# Side-chain swaps in an antibody Fv against FlgN

The target is the flagellar protein FlgN from Guyparkeria.

Target sequence (its residues carry no prefix): MTDVSSIEASIEELDGLALSLDQIASRIEAGDQDETLSEMAEGLDQAEAQIAELVVEAESRQQLGDPRLVALKSDWLNRFERFFGLVERARRQLNGEAELRLSRHRASDAYLKNQVS

Starting Fv (heavy chain H: and light chain L:, each numbered sequentially): VH: DVQLQESGPSLVKPSQTLSLTCSVTGDLISSNFWSWIRKFPGNRLEYMGYVFSSRRPYYNPSLKSRISITRDTSKNQYYLDLNSVTTEDTATYYCANRIMEYWGQGTLVTVSA VL: DIVLTQSPATLSVTPGNSVSLSCRASQSIIKMLHWYQQKSHESPRLLIKFASFPESGIPSRFSGSGSGTDFTLSINSVETEDFGMYFCQQSLFGLRTFGGGTKLEIK

Predicted starting complex, target first:
């Protein structure tokens, strides 16, 4: 029987998800932030869920010490940290841009009122 | 728009099996992780486990010899069976989706002789 | 395996004042930490996900911060509707676990 949940098959699925998350990250870095931040959050949730499932399967097969699984977990911890950092920076930039627009709008309104008065 | 509703008995005798149903509307049971959580008297929460797709359910190790989480995609329901209950299993039982964004109302189950 | 320790266990506050609730993880969970509110006779409500991302519809007075092992939920200008239990929860690979909770009560 081919082991559908084998460590190798699961790693390949997660590699595909990593590529998808990298594409979302590129869109965020390019300034496409409205709905892409939500897409990133959902992708991170999915990645965590798939890794949790792999850990459960590995535990049931007494394979928690498999070097491939250990490396996978380490690689994904680094990806999570990178993606969280990206999302935090993007959110700060978005909030900062909104505050700047409001500040410019308020300043413009004050200037216009002074011209009229 | 996802809604979850727990159903089942409110009183179970020690040594029996506690069996609960979660009915889901607004999402397909086959497309997500579905969890059971319980809250003990004294406000302690315990994550009991989840079920996802055709893969093996995940169970809290403290419960793994007594717990079963199953699903029926045709009814869009998933289930909790907890065997050999004691009074320490008295709690409010909740069903929830994977990230616990949506919760059922909760159902109090009392284990008493 | 991952233990979340919330402090204080009970926090008494006069409405209008600000508070901070602490959650500490026994090992790094990066930002895989979420905050829930549970009022009497209600189901838990997700407030903050991934340490600092507010859920839709959550009042702006709620904010979260932290990474690694130390996390904070801040409530600026507590309102009477905010009293209840607050739980942190982690979702780093495998078993989801909850902290013991902090009860926010009127002083």
């Amino acid at each position: 029987m081919t082991d559908v949940s084998s460590i190798e098959a699961s790693i390949e699925e997660l590699d595909g998800l990593a590529l998808s998350l990298d594409q979302i990250a590129s869109r965020i870095e390019a300034g496409d932030q409205d709905e892409t931040l939500s897409e990133m959050a959902e992708g991170l949730d999915q990645a965590e869920a798939q890794i949790a499932e792999l850990v459960v399967e590995a535990e049931s097969r007494q394979q928690l010490g498999d070097p491939r699984l250990v490396a996978l977990k380490s690689d994904w911890l680094n990806r999570f940290e990178r993606f969280f950092g990206l999302v935090e920076r993007a959110r700060r930039q978005l909030n900062g841009e909104a505050e700047l627009r409001l500040s410019r709008h308020r300043a413009s309104d004050a200037y216009l009122k002074n011209q009229v008065s | 728009d996802v809604q979850l509703q727990e159903s089942g008995p409110s009183l179970v005798k020690p040594s029996q099996t506690l069996s609960l149903t979660c009915s889901v509307t607004g999402d397909l049971i086959s497309s997500n992780f579905w969890s059971w959580i319980r809250k003990f008297p004294g406000n302690r929460l315990e994550y009991m486990g989840y079920v996802f797709s055709s893969r093996r359910p995940y169970y809290n190790p403290s419960l793994k010899s007594r717990i079963s989480i199953t699903r029926d995609t045709s009814k869009n329901q998933y289930y909790l069976d907890l065997n050999s209950v004691t009074t320490e299993d008295t709690a409010t039982y909740y069903c929830a989706n994977r990230i616990m964004e949506y919760w059922g109302q909760g159902t109090l189950v009392t284990v008493s002789a | 395996d991952i233990v979340l320790t919330q402090s204080p266990a009970t926090l008494s506050v006069t409405p209008g004042n600000s508070v901070s609730l602490s959650c500490r993880a026994s090992q790094s969970i990066i930002k895989m930490l979420h905050w829930y509110q549970q009022k009497s006779h209600e189901s838990p409500r997700l407030l903050i996900k991934f340490a600092s991302f507010p859920e839709s519809g959550i009042p702006s007075r709620f904010s979260g911060s932290g990474s690694g092992t130390d996390f904070t939920l801040s409530i600026n200008s507590v309102e009477t509707e905010d009293f209840g239990m607050y739980f942190c929860q982690q979702s780093l690979f495998g078993l989801r676990t909850f902290g013991g909770g902090t009860k926010l009560e009127i002083k």

All structures and effects here come from computation, and none from experiment.

## The light-chain loops and their heavy-chain neighbours

Problem 1. Evaluate H:I99S/L:I30G/L:P54L: is the predicted binder better, worse or equivalent?

Solution. Worse, so the starting design remains the running best. L:Ile30 in CDR-L1 rests against Phe80, Glu81 and Phe84, whereas glycine only grazes Glu81. L:Met32 also loses Phe84, and L:Ser52 its backbone hydrogen bond to Arg91. The other swapped positions had little contact to lose. Uncovering the target's phenylalanines is the likeliest cost, though the trial does not isolate it.

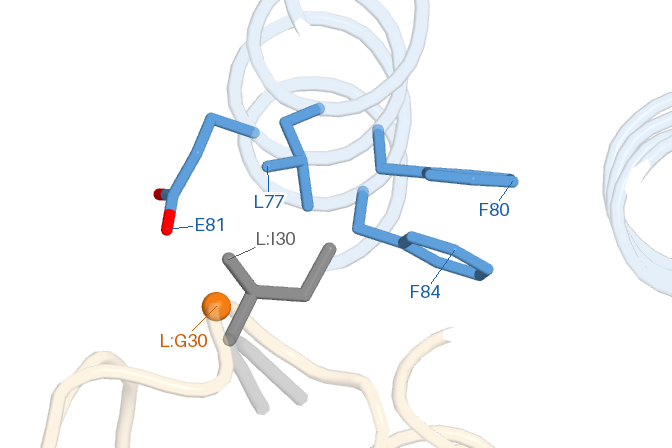
L:I30G beside Leu77, Phe80, Glu81 and Phe84, with the old side chain gray, the new one orange and target residues blue. These views use one predicted model apiece and draw its polar contacts as dashes; only those that persist from model to model count as bonds in the text.

Problem 2. Does L:L92R make the binder less effective in the model?

Solution. Yes, far less effective. L:Leu92 in CDR-L3 lies against Leu77, and with arginine the complex cannot be placed reliably. A long, charged side chain probably suits this hydrophobic contact poorly.

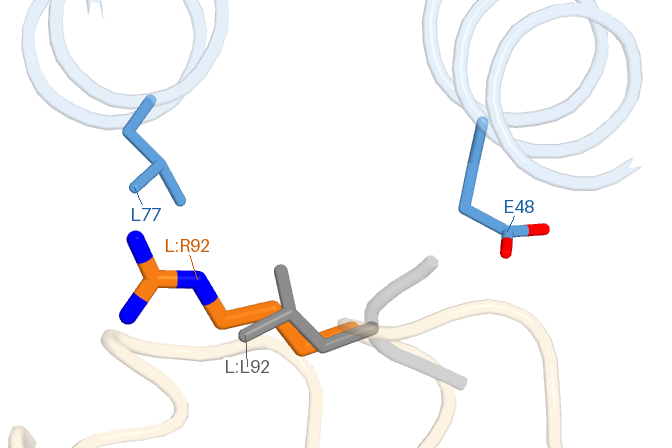
L:L92R laid onto the earlier design's pose, with Glu48 and Leu77.

Problem 3. Would L:G94W give a stronger or a weaker predicted binder?

Solution. Much weaker, it seems. L:Gly94 in CDR-L3 skims Glu48 and Ala52, and the tryptophan variant has no dependable docking arrangement. There may be no room for a ring so near the helix, or the loop may need glycine's flexible backbone.

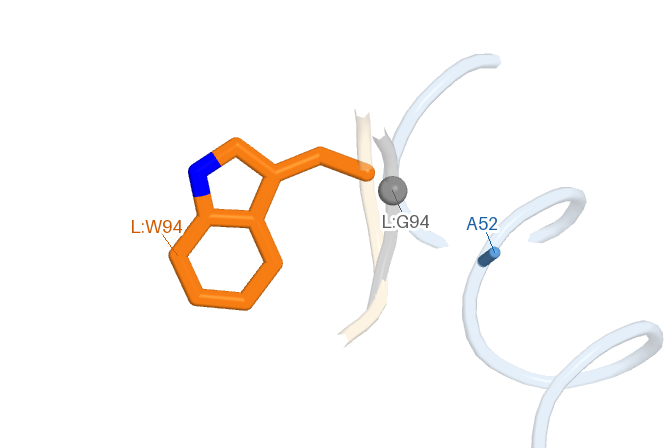
L:G94W next to Ala52.

Problem 4. Is modelled complex formation favoured or disfavoured by H:R55K/L:S52N/L:L92V?

Solution. Disfavoured. Originally, H:Arg55 in CDR-H2 forms a salt bridge with Glu53, L:Ser52 in CDR-L2 hydrogen-bonds to Glu88 and Arg91, and L:Leu92 meets Leu77. The swaps look conservative, but each alters reach or hydrogen-bond geometry. The variant's position is too uncertain to show which matters.

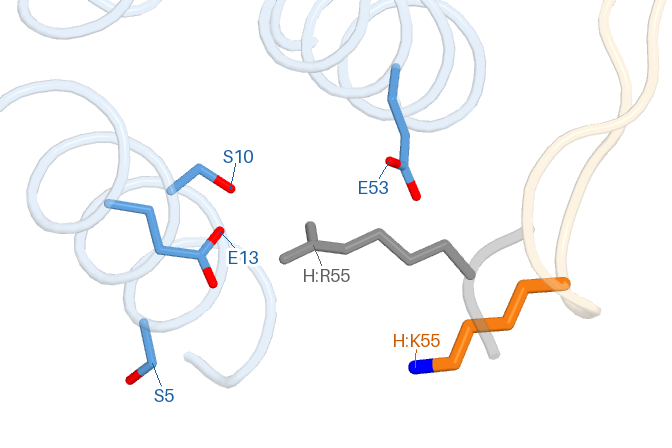
H:R55K with Ser5, Ser10, Glu13 and Glu53.

Problem 5. What would you expect from H:I99R/L:F53R/L:S91D?

Solution. Expect much weaker binding, with no settled pose. L:Phe53 in CDR-L2 covers Val87 and Arg91, so arginine here would bring like charges together. Aspartate at L:91 would do the same near Glu48, which the serine brushes. H:Ile99 makes only glancing contact with Asp45. Repulsion is plausible, but no single swap can be blamed.

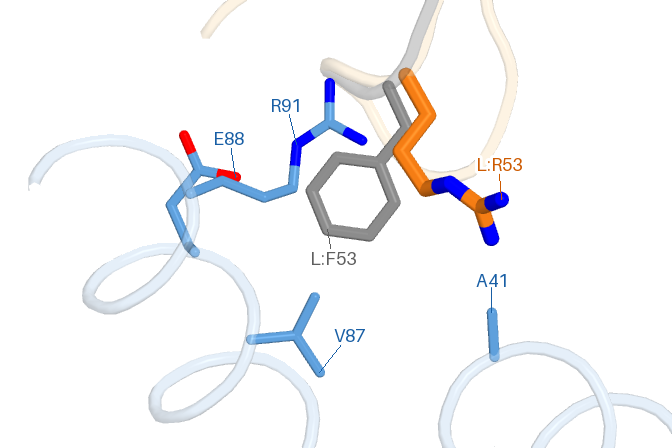
L:F53R among Ala41, Val87, Glu88 and Arg91.

Problem 6. True or false: L:I30P/L:S91L/L:F93P weakens predicted binding.

Solution. True, it becomes far weaker, and the model finds no convincing placement. L:Phe93 in CDR-L3 nestles against Ile51, Leu77 and Phe80, while L:Ile30 covers the adjoining surface. Prolines would shrink these hydrophobic contacts and constrain both loops, and leucine may crowd Glu48.

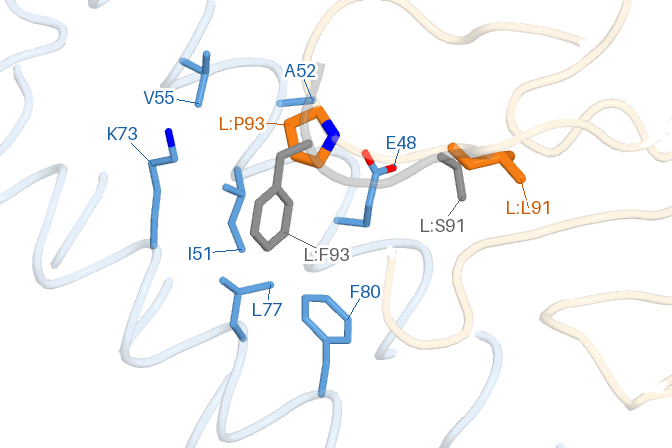
L:F93P and L:S91L laid onto the earlier design's pose, with Glu48, Ile51, Leu77 and Phe80.

Problem 7. Evaluate L:F50I/L:S52L/L:F53A: better, worse or equivalent in the prediction?

Solution. Far worse. L:Phe50 lies over Asp45 and Phe84, and L:Phe53 over Val87 and Arg91. The swaps strip CDR-L2 of both rings and of the hydroxyl of L:Ser52, and no reliable pose emerges. Staying hydrophobic is apparently not enough for this loop.

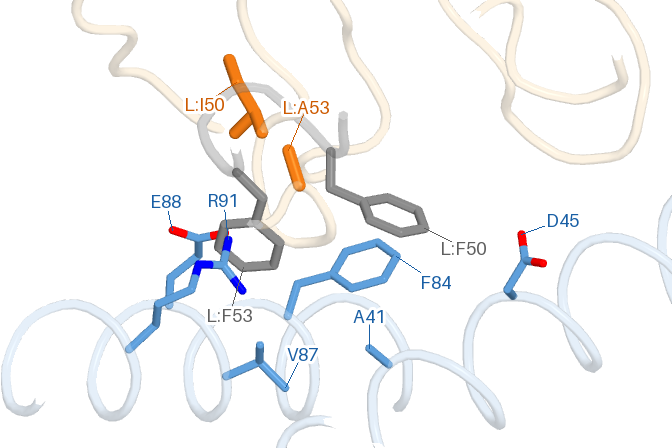
L:F50I and L:F53A near Asp45, Phe84, Val87 and Arg91.

## Around Glu48 and Ala52

Problem 8. Does L:M32L make the binder less effective in the model?

Solution. No, it is about equally effective, and the swap is not kept. L:Met32 in CDR-L1 reaches Glu48, Phe80 and Phe84. Leucine only skims Glu48, and L:Ile30 loses Phe84 as well. These thinner contacts do not explain the unchanged outcome.

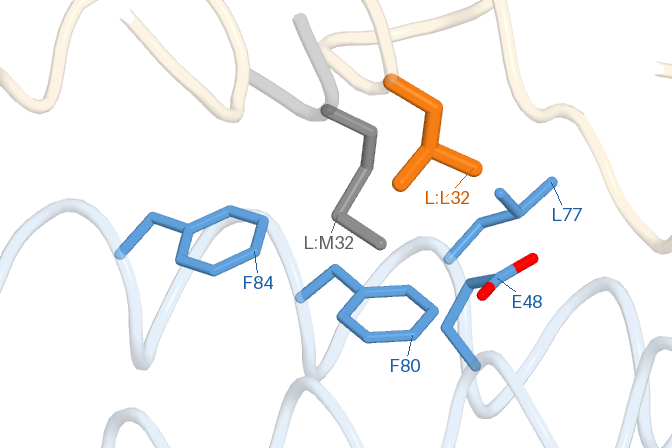
L:M32L with Glu48, Leu77, Phe80 and Phe84.

Problem 9. Would H:Y50I give a stronger or a weaker predicted binder?

Solution. Stronger, it seems, and it becomes the running best. H:Tyr50 in CDR-H2 only brushes Ala52 and Glu53, and isoleucine makes no lasting contact. Elsewhere, L:Phe93 gains Glu48 while L:Ile30 loses Phe80. The benefit is presumably indirect: removing a bulky ring may let neighbouring loops settle differently.

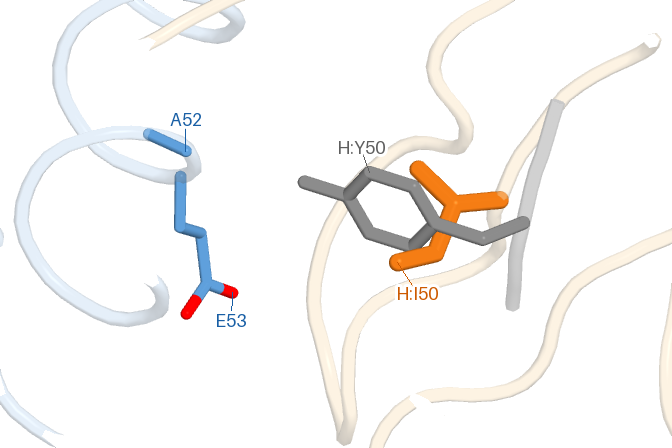
H:Y50I beside Ala52 and Glu53.

Problem 10. Is modelled complex formation favoured or disfavoured by L:F93E?

Solution. Strongly disfavoured. L:Phe93 fits among Glu48, Ile51, Leu77 and Phe80, while glutamate holds none of them. New contacts from H:Arg56 to Ser60 and from L:Ile30 to Leu77 do not compensate. This lone swap shows the position's importance, probably because a carboxylate suits neither the hydrophobic patch nor the acidic Glu48.

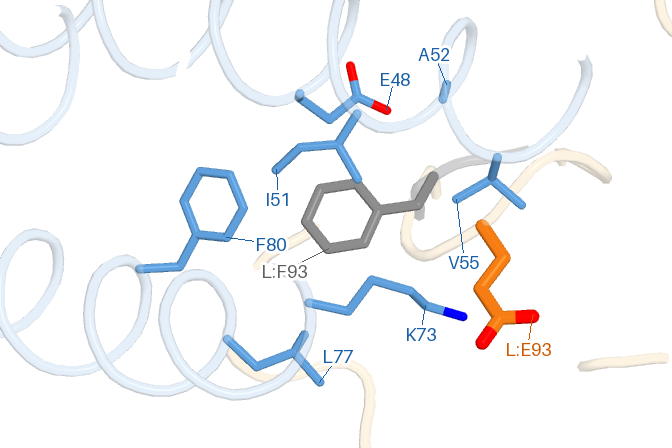
L:F93E with Glu48, Ile51, Leu77 and Phe80.

## CDR-L2 and the surface around Phe84

Problem 11. What would you expect from H:R98S/L:S52Y/L:F53Q?

Solution. Expect much weaker binding. In the running best, H:Arg98 in CDR-H3 hydrogen-bonds to the Asp45 backbone and leans on Asp45 and Ala49. L:Phe53 covers Ala41, Phe84 and Val87, and L:Ser52 grazes Arg91. Serine lacks arginine's reach, glutamine offers less nonpolar surface, and tyrosine adds bulk. Any of these could underlie the variant's failure to dock consistently.

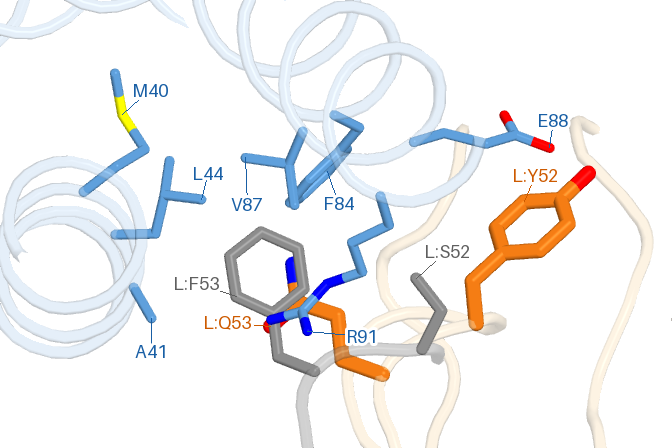
L:F53Q and L:S52Y near Ala41, Phe84, Val87 and Arg91.

Problem 12. True or false: L:F53T/L:E55A/L:F93E weakens predicted binding.

Solution. True, it becomes far weaker, with no trustworthy pose. L:F93E is already costly alone, and threonine also removes the L:Phe53 ring from Ala41, Phe84 and Val87. L:Glu55 has no persistent target contact, so little can be learned about it here.

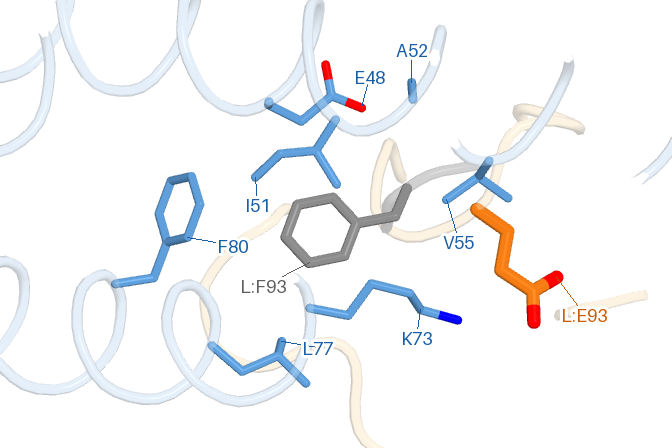
L:F93E laid onto the earlier design's pose, with Glu48, Ile51, Leu77 and Phe80.

Problem 13. Evaluate H:R55N/L:I30W/L:F53V: is the predicted binder better, worse or equivalent?

Solution. Far worse, and its placement is uncertain. Asparagine cannot keep the salt bridges that H:Arg55 now makes with Glu53 and Glu57. Tryptophan may overfill the space where L:Ile30 meets Glu81 and Phe84, and valine probably cannot span the surface under L:Phe53. Their separate effects are unknown.

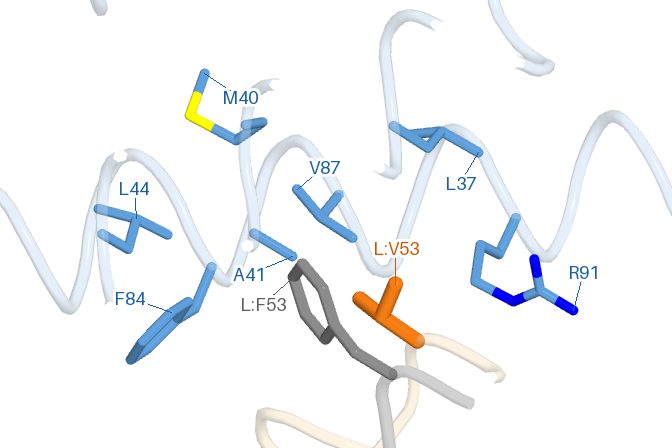
L:F53V among Leu37, Ala41, Phe84, Val87 and Arg91.

Problem 14. Does L:F50N/L:G94A make the binder less effective in the model?

Solution. Yes, far less effective, and no firm pose is found. L:Phe50 covers Leu44, Asp45 and Phe84, a largely nonpolar surface ill suited to a small amide. Alanine adds only a methyl group near Ala52, but trial 3 suggests that L:94 may be sensitive too. Either swap could be responsible.

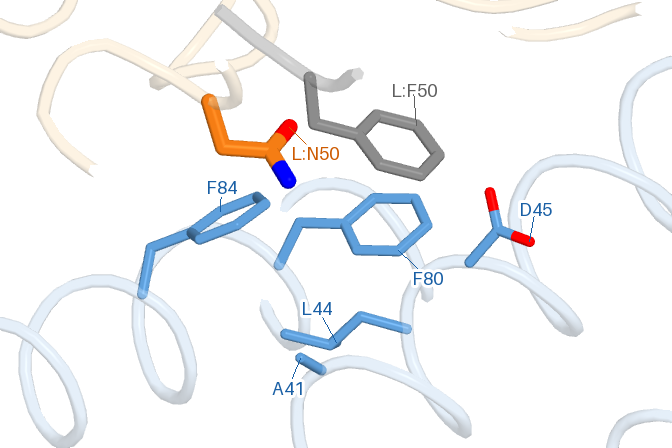
L:F50N with Leu44, Asp45, Phe80 and Phe84.

## Where the chains meet over Asp45 and Glu48

Problem 15. Would L:S91G give a stronger or a weaker predicted binder?

Solution. Weaker, it seems. L:Ser91 in CDR-L3 now sits against Glu48, which glycine hardly reaches. L:Met32 loses Phe80, and L:Lys49 its salt bridge to Asp45. The heavy chain gains contacts with Asp45, Glu53 and Val56, but these do not offset the change. Serine may help by filling a small space and steadying its loop.

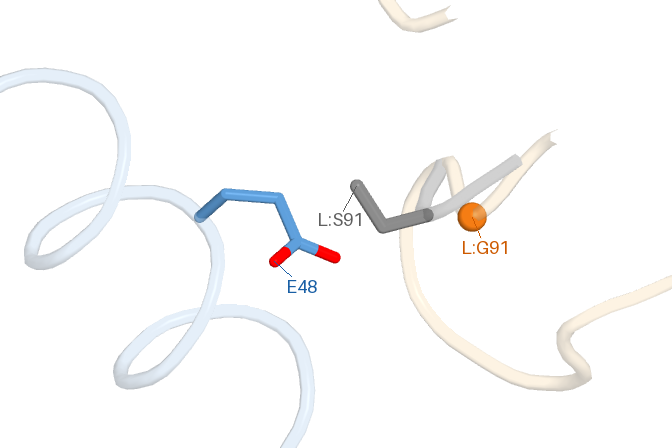
L:S91G beside Glu48.

Problem 16. Is modelled complex formation favoured or disfavoured by L:K31N/L:M32F?

Solution. Favoured, and both swaps join H:Y50I in the running best. L:Asn31 keeps the lysine's contact with Phe84 but gives up the salt bridge to Glu88. L:Phe32 meets Glu48, Phe80 and Phe84, as methionine did. L:Ile30 regains Phe80, L:Phe53 reaches Leu37, and H:Arg98 takes over the Asp45 salt bridge from L:Lys49, although L:Phe50 loses Leu44. A rigid ring may fit the target's phenylalanines better than methionine or leucine, but the gain belongs to the pair of swaps.

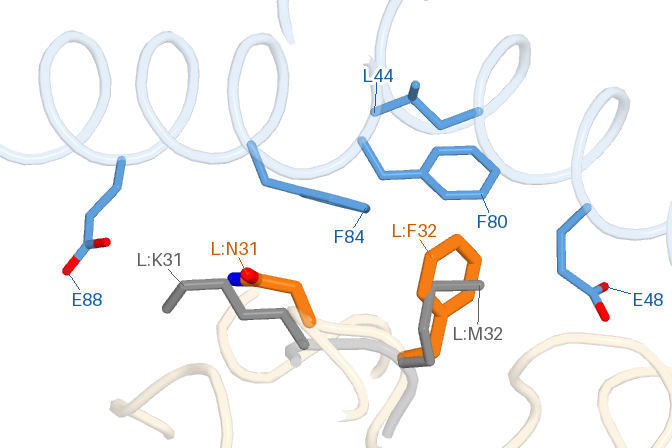
L:M32F and L:K31N with Glu48, Phe80, Phe84 and Glu88.

Problem 17. What would you expect from H:F33H/H:R98Y/L:P54L?

Solution. Expect stronger binding, probably, and all three swaps are kept. H:Tyr98 retains contact with Ala49 and trades arginine's Asp45 salt bridge for a hydrogen bond to Glu48. L:Lys49 pairs with Asp45 again, H:Ile99 settles against that residue, and L:Phe50 recovers Leu44. H:His33 in CDR-H1 touches Ala49 more lightly than phenylalanine did, and L:Leu54 loses proline's faint contact with Arg91. Tyrosine may offer reach that the serine of trial 11 lacked, but neither is tested alone.

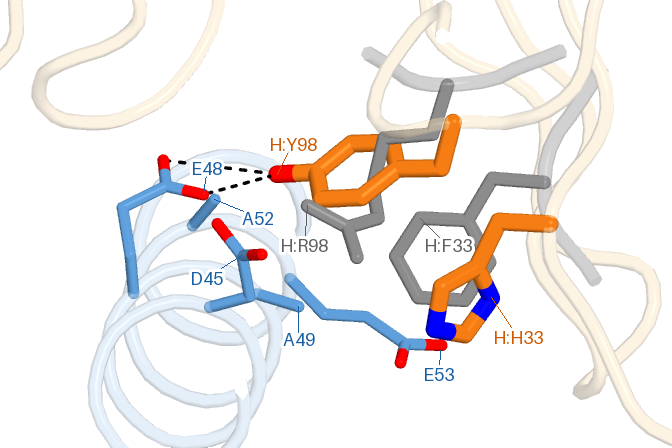
H:R98Y and H:F33H with Asp45, Glu48, Ala49 and Glu53.

## The resulting design

The best design overall carries H:F33H/H:Y50I/H:R98Y/L:K31N/L:M32F/L:P54L. It is predicted to bind far better than the start, with a confidently modelled interface.

Final sequence: VH: DVQLQESGPSLVKPSQTLSLTCSVTGDLISSNHWSWIRKFPGNRLEYMGIVFSSRRPYYNPSLKSRISITRDTSKNQYYLDLNSVTTEDTATYYCANYIMEYWGQGTLVTVSA VL: DIVLTQSPATLSVTPGNSVSLSCRASQSIINFLHWYQQKSHESPRLLIKFASFLESGIPSRFSGSGSGTDFTLSINSVETEDFGMYFCQQSLFGLRTFGGGTKLEIK

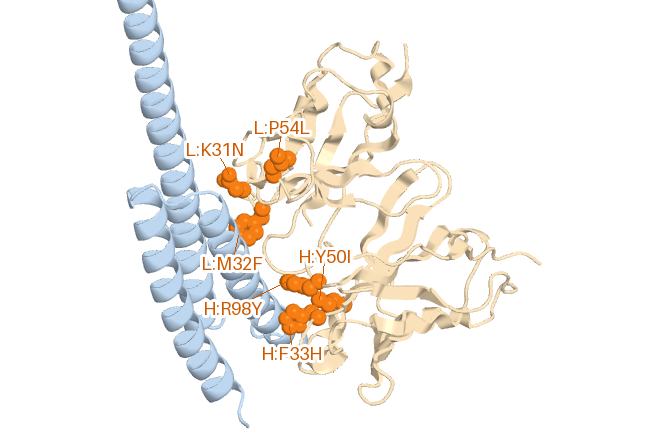
The whole final complex, with the target pale blue, the binder pale orange and side chains that differ from the start as orange spheres.

## What FlgN wants from a binder

The predictions favour hydrophobic, largely aromatic cover for the target's helices, supplied by the light chain. L:Phe93 lies against Ile51, Leu77 and Phe80, supported by L:Leu92, and single swaps back both positions. L:Ile30 and L:Phe32 cover Phe80 and Phe84. L:Phe50 and L:Phe53 extend over Leu37, Ala41, Leu44 and Val87, though they are changed only alongside other residues.

The acidic surface is met by positive charges and hydrogen-bond donors: L:Lys49 at Asp45, L:Arg96 and H:Tyr98 at Glu48, and H:Ser54 and H:Arg56 around Glu53 and Glu57. Individual salt bridges can be given up, as at L:31 and H:98.

The models also prefer serine at L:91, glycine at L:94 and isoleucine over tyrosine at H:50. They argue against charge at L:92 or L:93, bulk at L:94, and combinations that remove the CDR-L2 rings.